Student: A phenylalanine sits on a strand of this target, a DUF503 domain-containing protein from an Aerophobetes bacterium, amid greasy and charged neighbours. How does the minibinder meet it?

Target: MVIGTLELYIRLLSCNSLKDKRRIVKSLLSRIRNNFNVSIAEVGDYPLWRRAKIGIAFLSPNIQYSNKVLDKILEFIEKEGDFFIIDYRKEIL

Starting binder: PPRRPRTPEEQERAREELLEAYLEVLRVAKQRYEEKLRRGRGRMSPEERREAYEAYERRTERAAEQFEARLEELLEEDREWNALQ

This is the structural model for those sequences.
């Protein structure tokens, strides 16, 4: 049994203000929270309105299951069209 | 997503923004790959080097797919609005 963690570095498209970013990121976090059994929050890049740093943690039976969950989250975000995943960092604890 | 037609300037800026995002992904992916090789210098097995390259290649392939899909959507939206005149 492991704890999977993930940091996502996202660029927001068609985002023109910090107010827009807050609305868009809040909506994204809510949708991910509703579709995946994970803990998720914005964890950085707060003053940058075209960027967001998102932290995710989830309980996993093994590394392979962690990779499946990661891939599904990445696909979910990529289908949204308003986001590019610039980078991500995975850590297994 | 916009509820009104984009001006020609907004159409161009939307495409430029998308290209900028795509190029950023490519730059970060290359940087991560080069860092991994640098850290592993002299201690990386052939298999580990192959895996690092394949991860980098997959990352760039996914970025290209996302770029193409989003670009097609932007062009289609703009064509529909332009056709309505």

Tutor: That is target Phe84, touched by binder Leu18, Ala21 and Val25 from helix 1 and Gln66 from helix 2. Nearby, binder glutamates pair with target arginines, and binder arginines with target acids. Every structure and binding effect here is a computational prediction rather than a measurement.

Student: What does the swap V25A do in the first round?

Tutor: It is predicted to weaken binding greatly. Val25, in binder helix 1, rests against target Phe84 and Ile86, whereas the alanine variant has no reliable placement. Losing two methyl groups probably leaves that hydrophobic patch poorly covered.

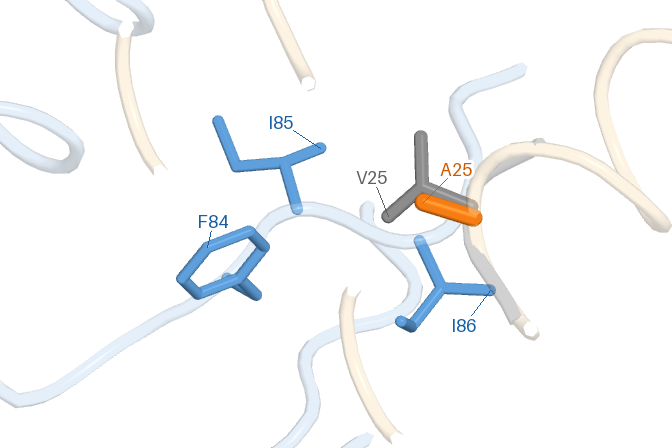
V25A is overlaid on the earlier pose near target Phe84, Ile85 and Ile86, with the old side chain gray, the new one orange and target residues blue. In every panel, a dashed line is a polar contact in that particular model; the description keeps to bonds found in a majority of the models.

Student: What about E24D, V28P, A63Q and Q66R together?

Tutor: That variant is far less likely to bind, by the model. Originally, binder Glu24 pairs with target Arg11 and Arg51, Val28 touches target Ile86 and Asp87, Ala63 grazes target Phe84, and Gln66 hydrogen-bonds to the target's Phe83 backbone. The new arrangement is uncertain. Proline may disrupt helix 1, but no swap can be singled out.

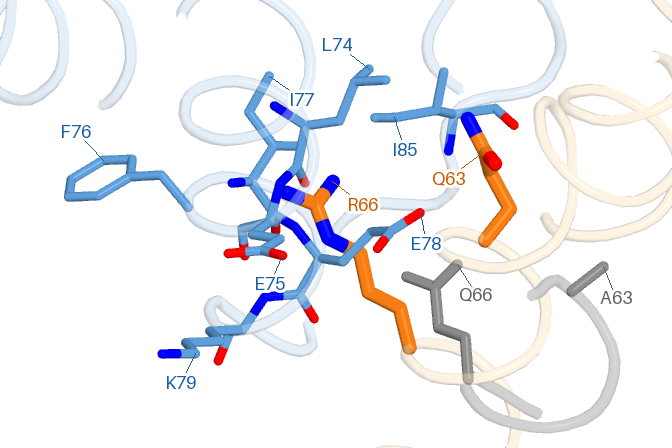
Q66R and A63Q are overlaid on the earlier pose near target Ile77, Glu78 and Ile85.

Student: And Y22H, in helix 1?

Tutor: It is far inferior by the score. Binder Tyr22 only brushes target Phe84, yet histidine leaves the complex without a dependable pose. So faint a contact doesn't explain the drop.

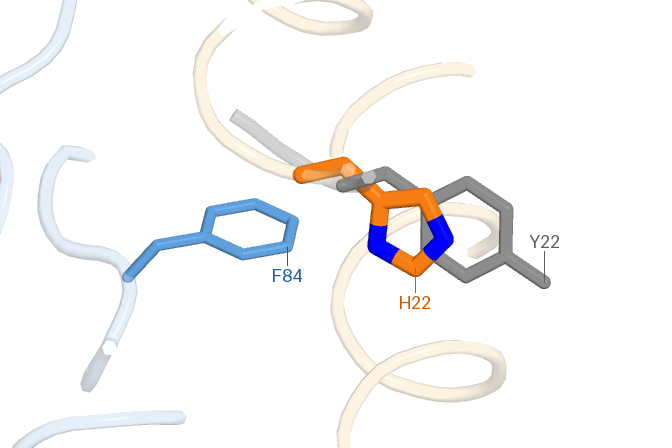
Y22H is overlaid on the earlier pose beside target Phe84.

Student: What happens with Y22K?

Tutor: It is predicted to strengthen binding and becomes the running best. Lysine also just brushes target Phe84. Binder Gln66 gains a hydrogen bond to the target's Glu78 backbone, though its connection to this swap is unclear.

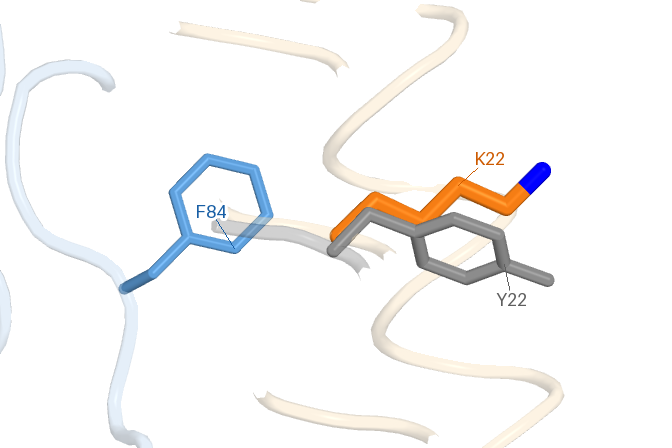
Y22K is shown beside target Phe84.

Student: With Lys22 kept, how does E20D fare?

Tutor: The variant is predicted to bind more weakly. Glu20, on binder helix 1, forms a salt bridge with target Arg11, which aspartate hardly reaches. The charge is unchanged, so length seems to matter.

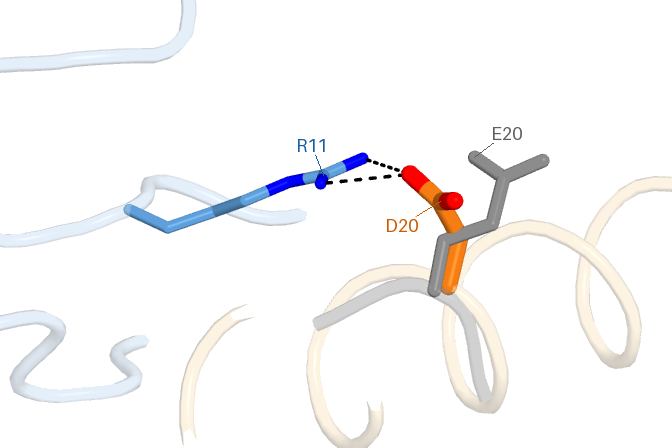
E20D is shown with target Arg11.

Student: And R59W, on helix 2?

Tutor: By the model, binding is much less likely. In the running best, Arg59 bonds to the target's Ile86 backbone and pairs with its Asp87. Tryptophan instead leans on target Tyr88. Binder Phe67 gains contact with target Phe84, while Val25 loses target Ile86. The aromatic contacts apparently cannot replace the polar ones.

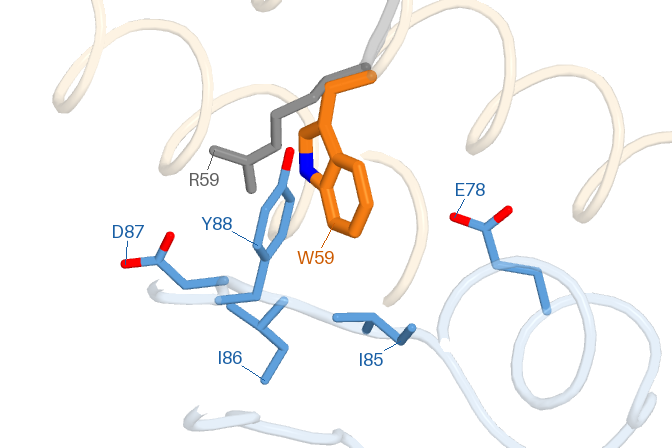
R59W is shown with target Glu78, Ile86, Asp87 and Tyr88.

Student: Suppose a round combines V25W, R32E, R59W and R62K.

Tutor: The result is far inferior by the score, with no trustworthy pose. Binder Arg32 and Arg62 ordinarily pair with target Asp87 and Glu78, respectively. Glutamate may repel that aspartate, tryptophan at 25 may crowd target Phe84, and R59W already fares badly alone. Their shares cannot be separated.

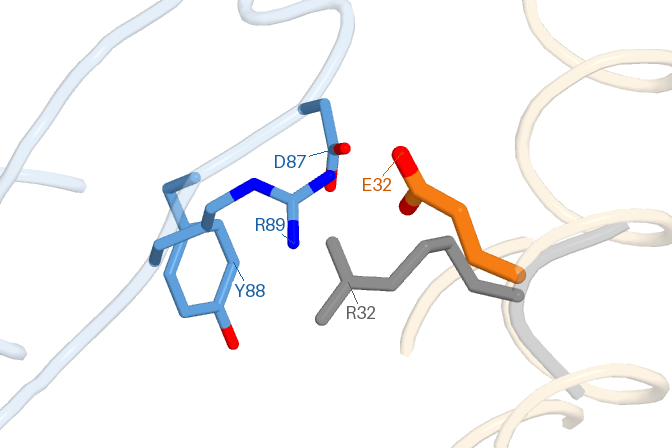
R32E is overlaid on the earlier pose near target Asp87, Tyr88 and Arg89.

Student: What does Q66K do?

Tutor: This design is predicted to bind more tightly and is the new running best. On helix 2, Gln66 bonds to the target backbone at Glu78 and Phe83. Lysine bonds at Glu80 and Phe83, still touching target Phe84. Its positive tip plausibly suits the carbonyl oxygens where the target's helix gives way to a loop.

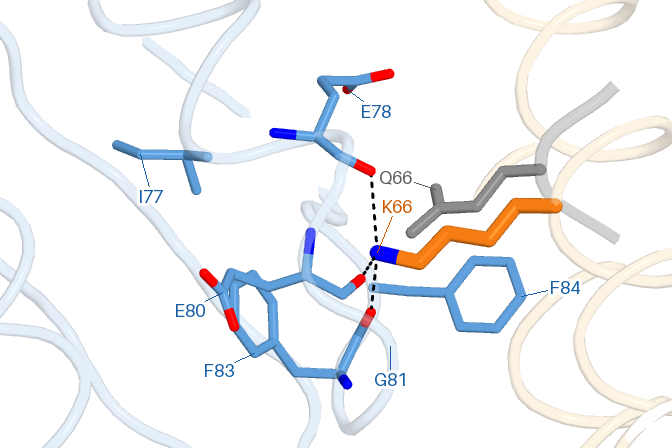
Q66K is shown with target Glu78, Glu80, Phe83 and Phe84.

Student: Carrying both lysines forward, what about E12R?

Tutor: It is predicted to weaken binding. Neither side chain at this helix 1 position keeps a lasting contact with the target, so the interface offers no explanation.

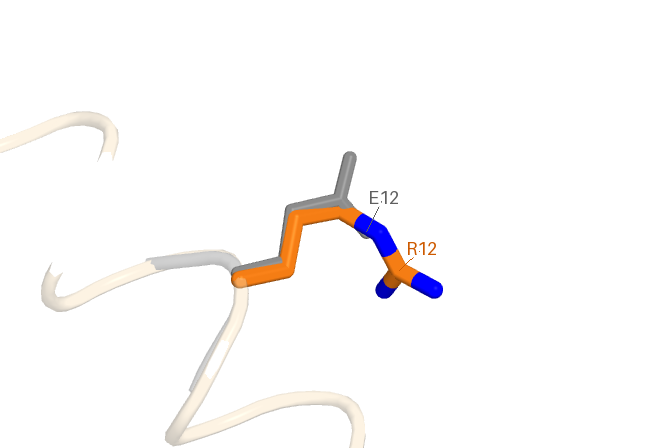
E12R is shown with no target residue near enough to draw.

Student: How about E17D, R32F, A63N and L74Y at once?

Tutor: The combination is superior by the score, and all four join the running best. On helix 1, Asp17 keeps a bond to the target's Ser14 backbone, loses its Leu13, and pairs with its Arg11 instead of Arg50. Binder Glu20 loses its own bridge to that Arg11. Phe32 trades arginine's polar bonds for a seat against target Tyr9, Ile86 and Asp87.

On helix 2, Asn63 meets target Phe84 more fully than alanine does and bonds to the target's Ile85 backbone. Tyr74 skims target Leu13 and Ser14, where leucine has no stable contact. Broader packing and the added backbone bond may help, but the credit belongs to the group.

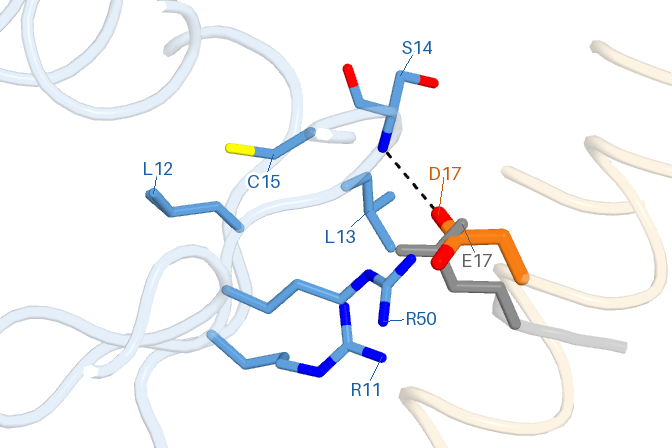
E17D is shown with target Arg11, Leu13, Ser14 and Arg50.

Student: From there, what does A21W do?

Tutor: It is predicted to weaken binding sharply. Ala21, on binder helix 1, nestles against target Arg11 and Phe84. Tryptophan instead meets target Arg11, Leu13 and Ser14. Binder Asp17 loses its polar bonds and Leu18 loses target Phe84, suggesting that the large ring displaces its neighbours.

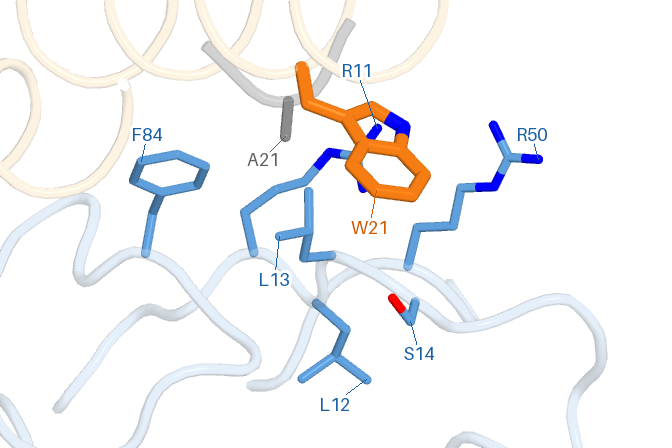
A21W is shown with target Arg11, Leu13, Ser14 and Phe84.

Student: And K22Y, restoring the tyrosine?

Tutor: It is about level by the score, so Lys22 stays. Lysine now has no persistent target contact, while tyrosine lies against target Phe84. However, binder Asp17 loses its bonds and Glu24 its bridge to target Arg51. These changes may cancel, and lysine's earlier advantage seems to depend on context.

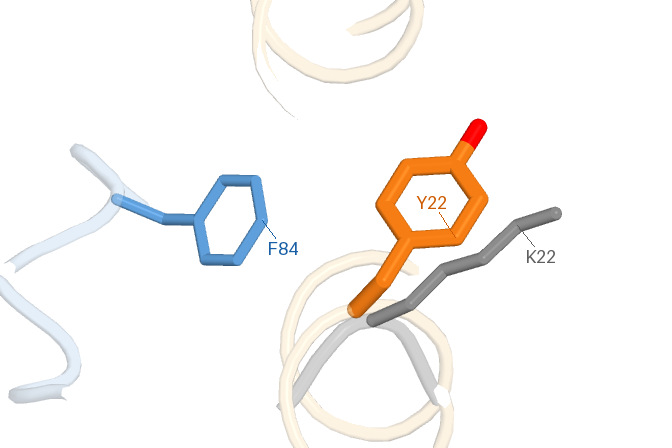
K22Y is shown beside target Phe84.

Student: What about A21V?

Tutor: That variant is predicted to bind more weakly. Valine keeps alanine's partners, target Arg11 and Phe84, and adds target Leu13, but binder Asp17 again loses its bonds. Even modest bulk appears to disturb this close fit.

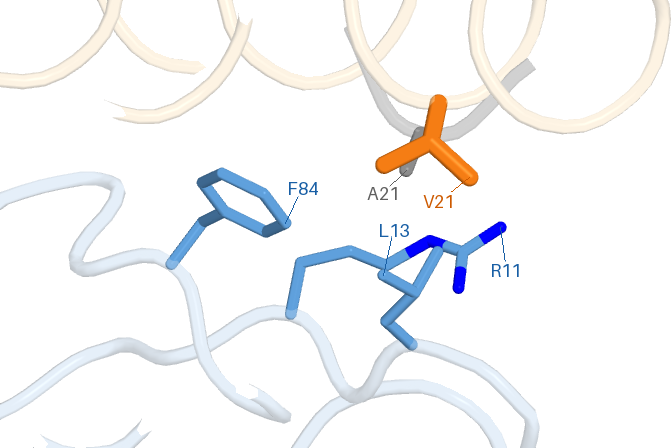
A21V is shown with target Arg11, Leu13 and Phe84.

Student: How does a round with L18Y go?

Tutor: The design is less likely to bind, by the model. Leu18, on binder helix 1, touches target Leu13 and Phe84, while tyrosine holds neither. Binder Ala21 and Val25 also lose target Phe84, so the larger, more polar ring probably fits poorly.

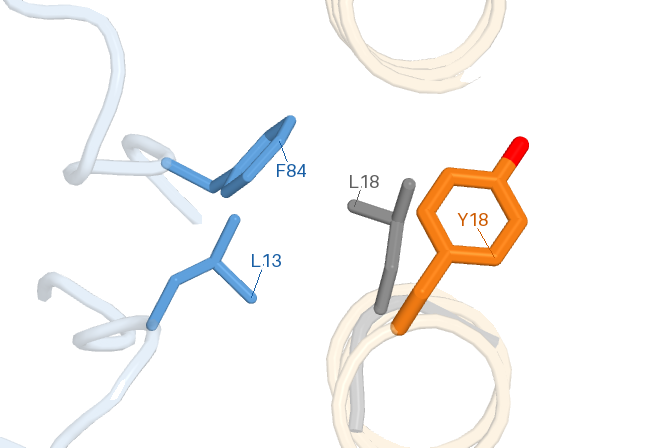
L18Y is shown with target Leu13 and Phe84.

Student: And F67Q?

Tutor: By the score, it is far inferior. Phe67, on binder helix 2, lies against target Phe84, and with glutamine the binder cannot be placed with confidence. A polar amide likely cannot supply that hydrophobic packing.

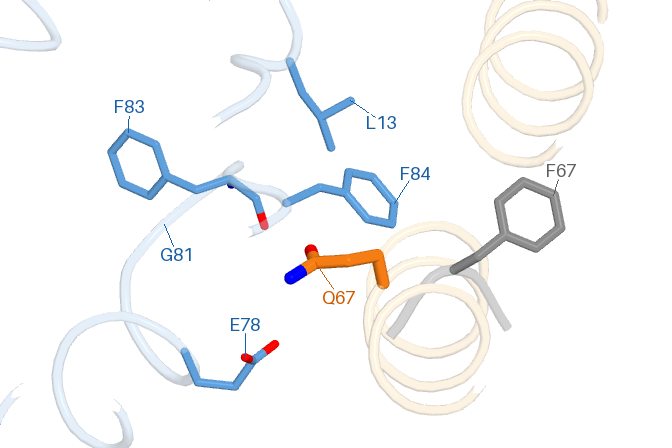
F67Q is overlaid on the earlier pose near target Leu13, Phe83 and Phe84.

Student: What does A21P do?

Tutor: The variant is predicted to bind much more weakly. Proline keeps target Arg11 but exchanges target Phe84 for Leu13. Binder Glu20 regains its salt bridge, yet Asp17 loses its bonds and Leu18 leaves target Phe84. Like tryptophan and valine, proline may be too bulky here, and it may also bend the helix.

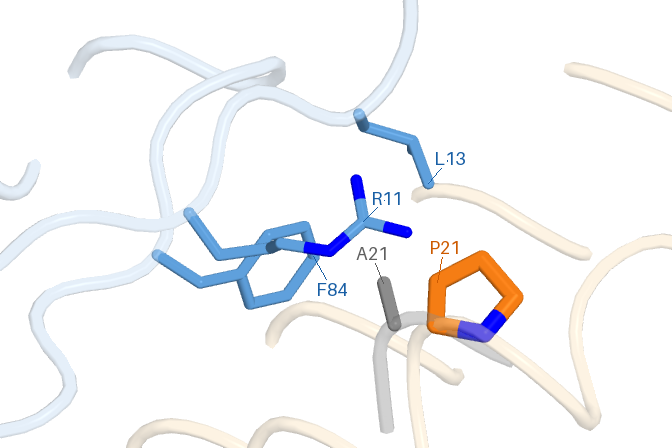
A21P is shown with target Arg11, Leu13 and Phe84.

Student: Which design is best overall?

Tutor: The one carrying E17D, Y22K, R32F, A63N, Q66K and L74Y. It is far superior to the start by the score, and its interface is predicted with confidence.

Its sequence: PPRRPRTPEEQERAREDLLEAKLEVLRVAKQFYEEKLRRGRGRMSPEERREAYEAYERRTERNAEKFEARLEEYLEEDREWNALQ

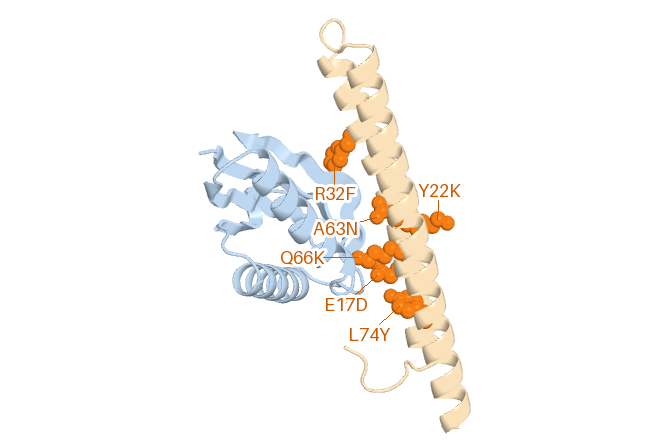
The final complex is shown with the target pale blue, the binder pale orange and side chains that differ from the start as orange spheres.

Student: So what does this target want from a binder?

Tutor: The predictions favor hydrophobic cover over target Phe84 and Ile86, supplied by binder Leu18, Val25, Val28 and Phe67, with a small alanine at 21. On one side, they favor acids at binder 17 and 24, facing target Arg11 and, for Glu24, also target Arg51. On the other, they favor hydrogen-bond donors, binder Arg59, Asn63 and Lys66, along the target backbone, with Arg59, Lys66 and Arg70 offering positive charge to target Glu78 or Asp82. Binder Phe32 extends the packing to target Tyr9, though it, Asp17, Asn63 and Tyr74 are supported only as a set.

In the binder, the predictions disfavor bulk or proline at 21, alanine at 25, tyrosine at 18, tryptophan at 59, and a polar amide in place of the ring at 67.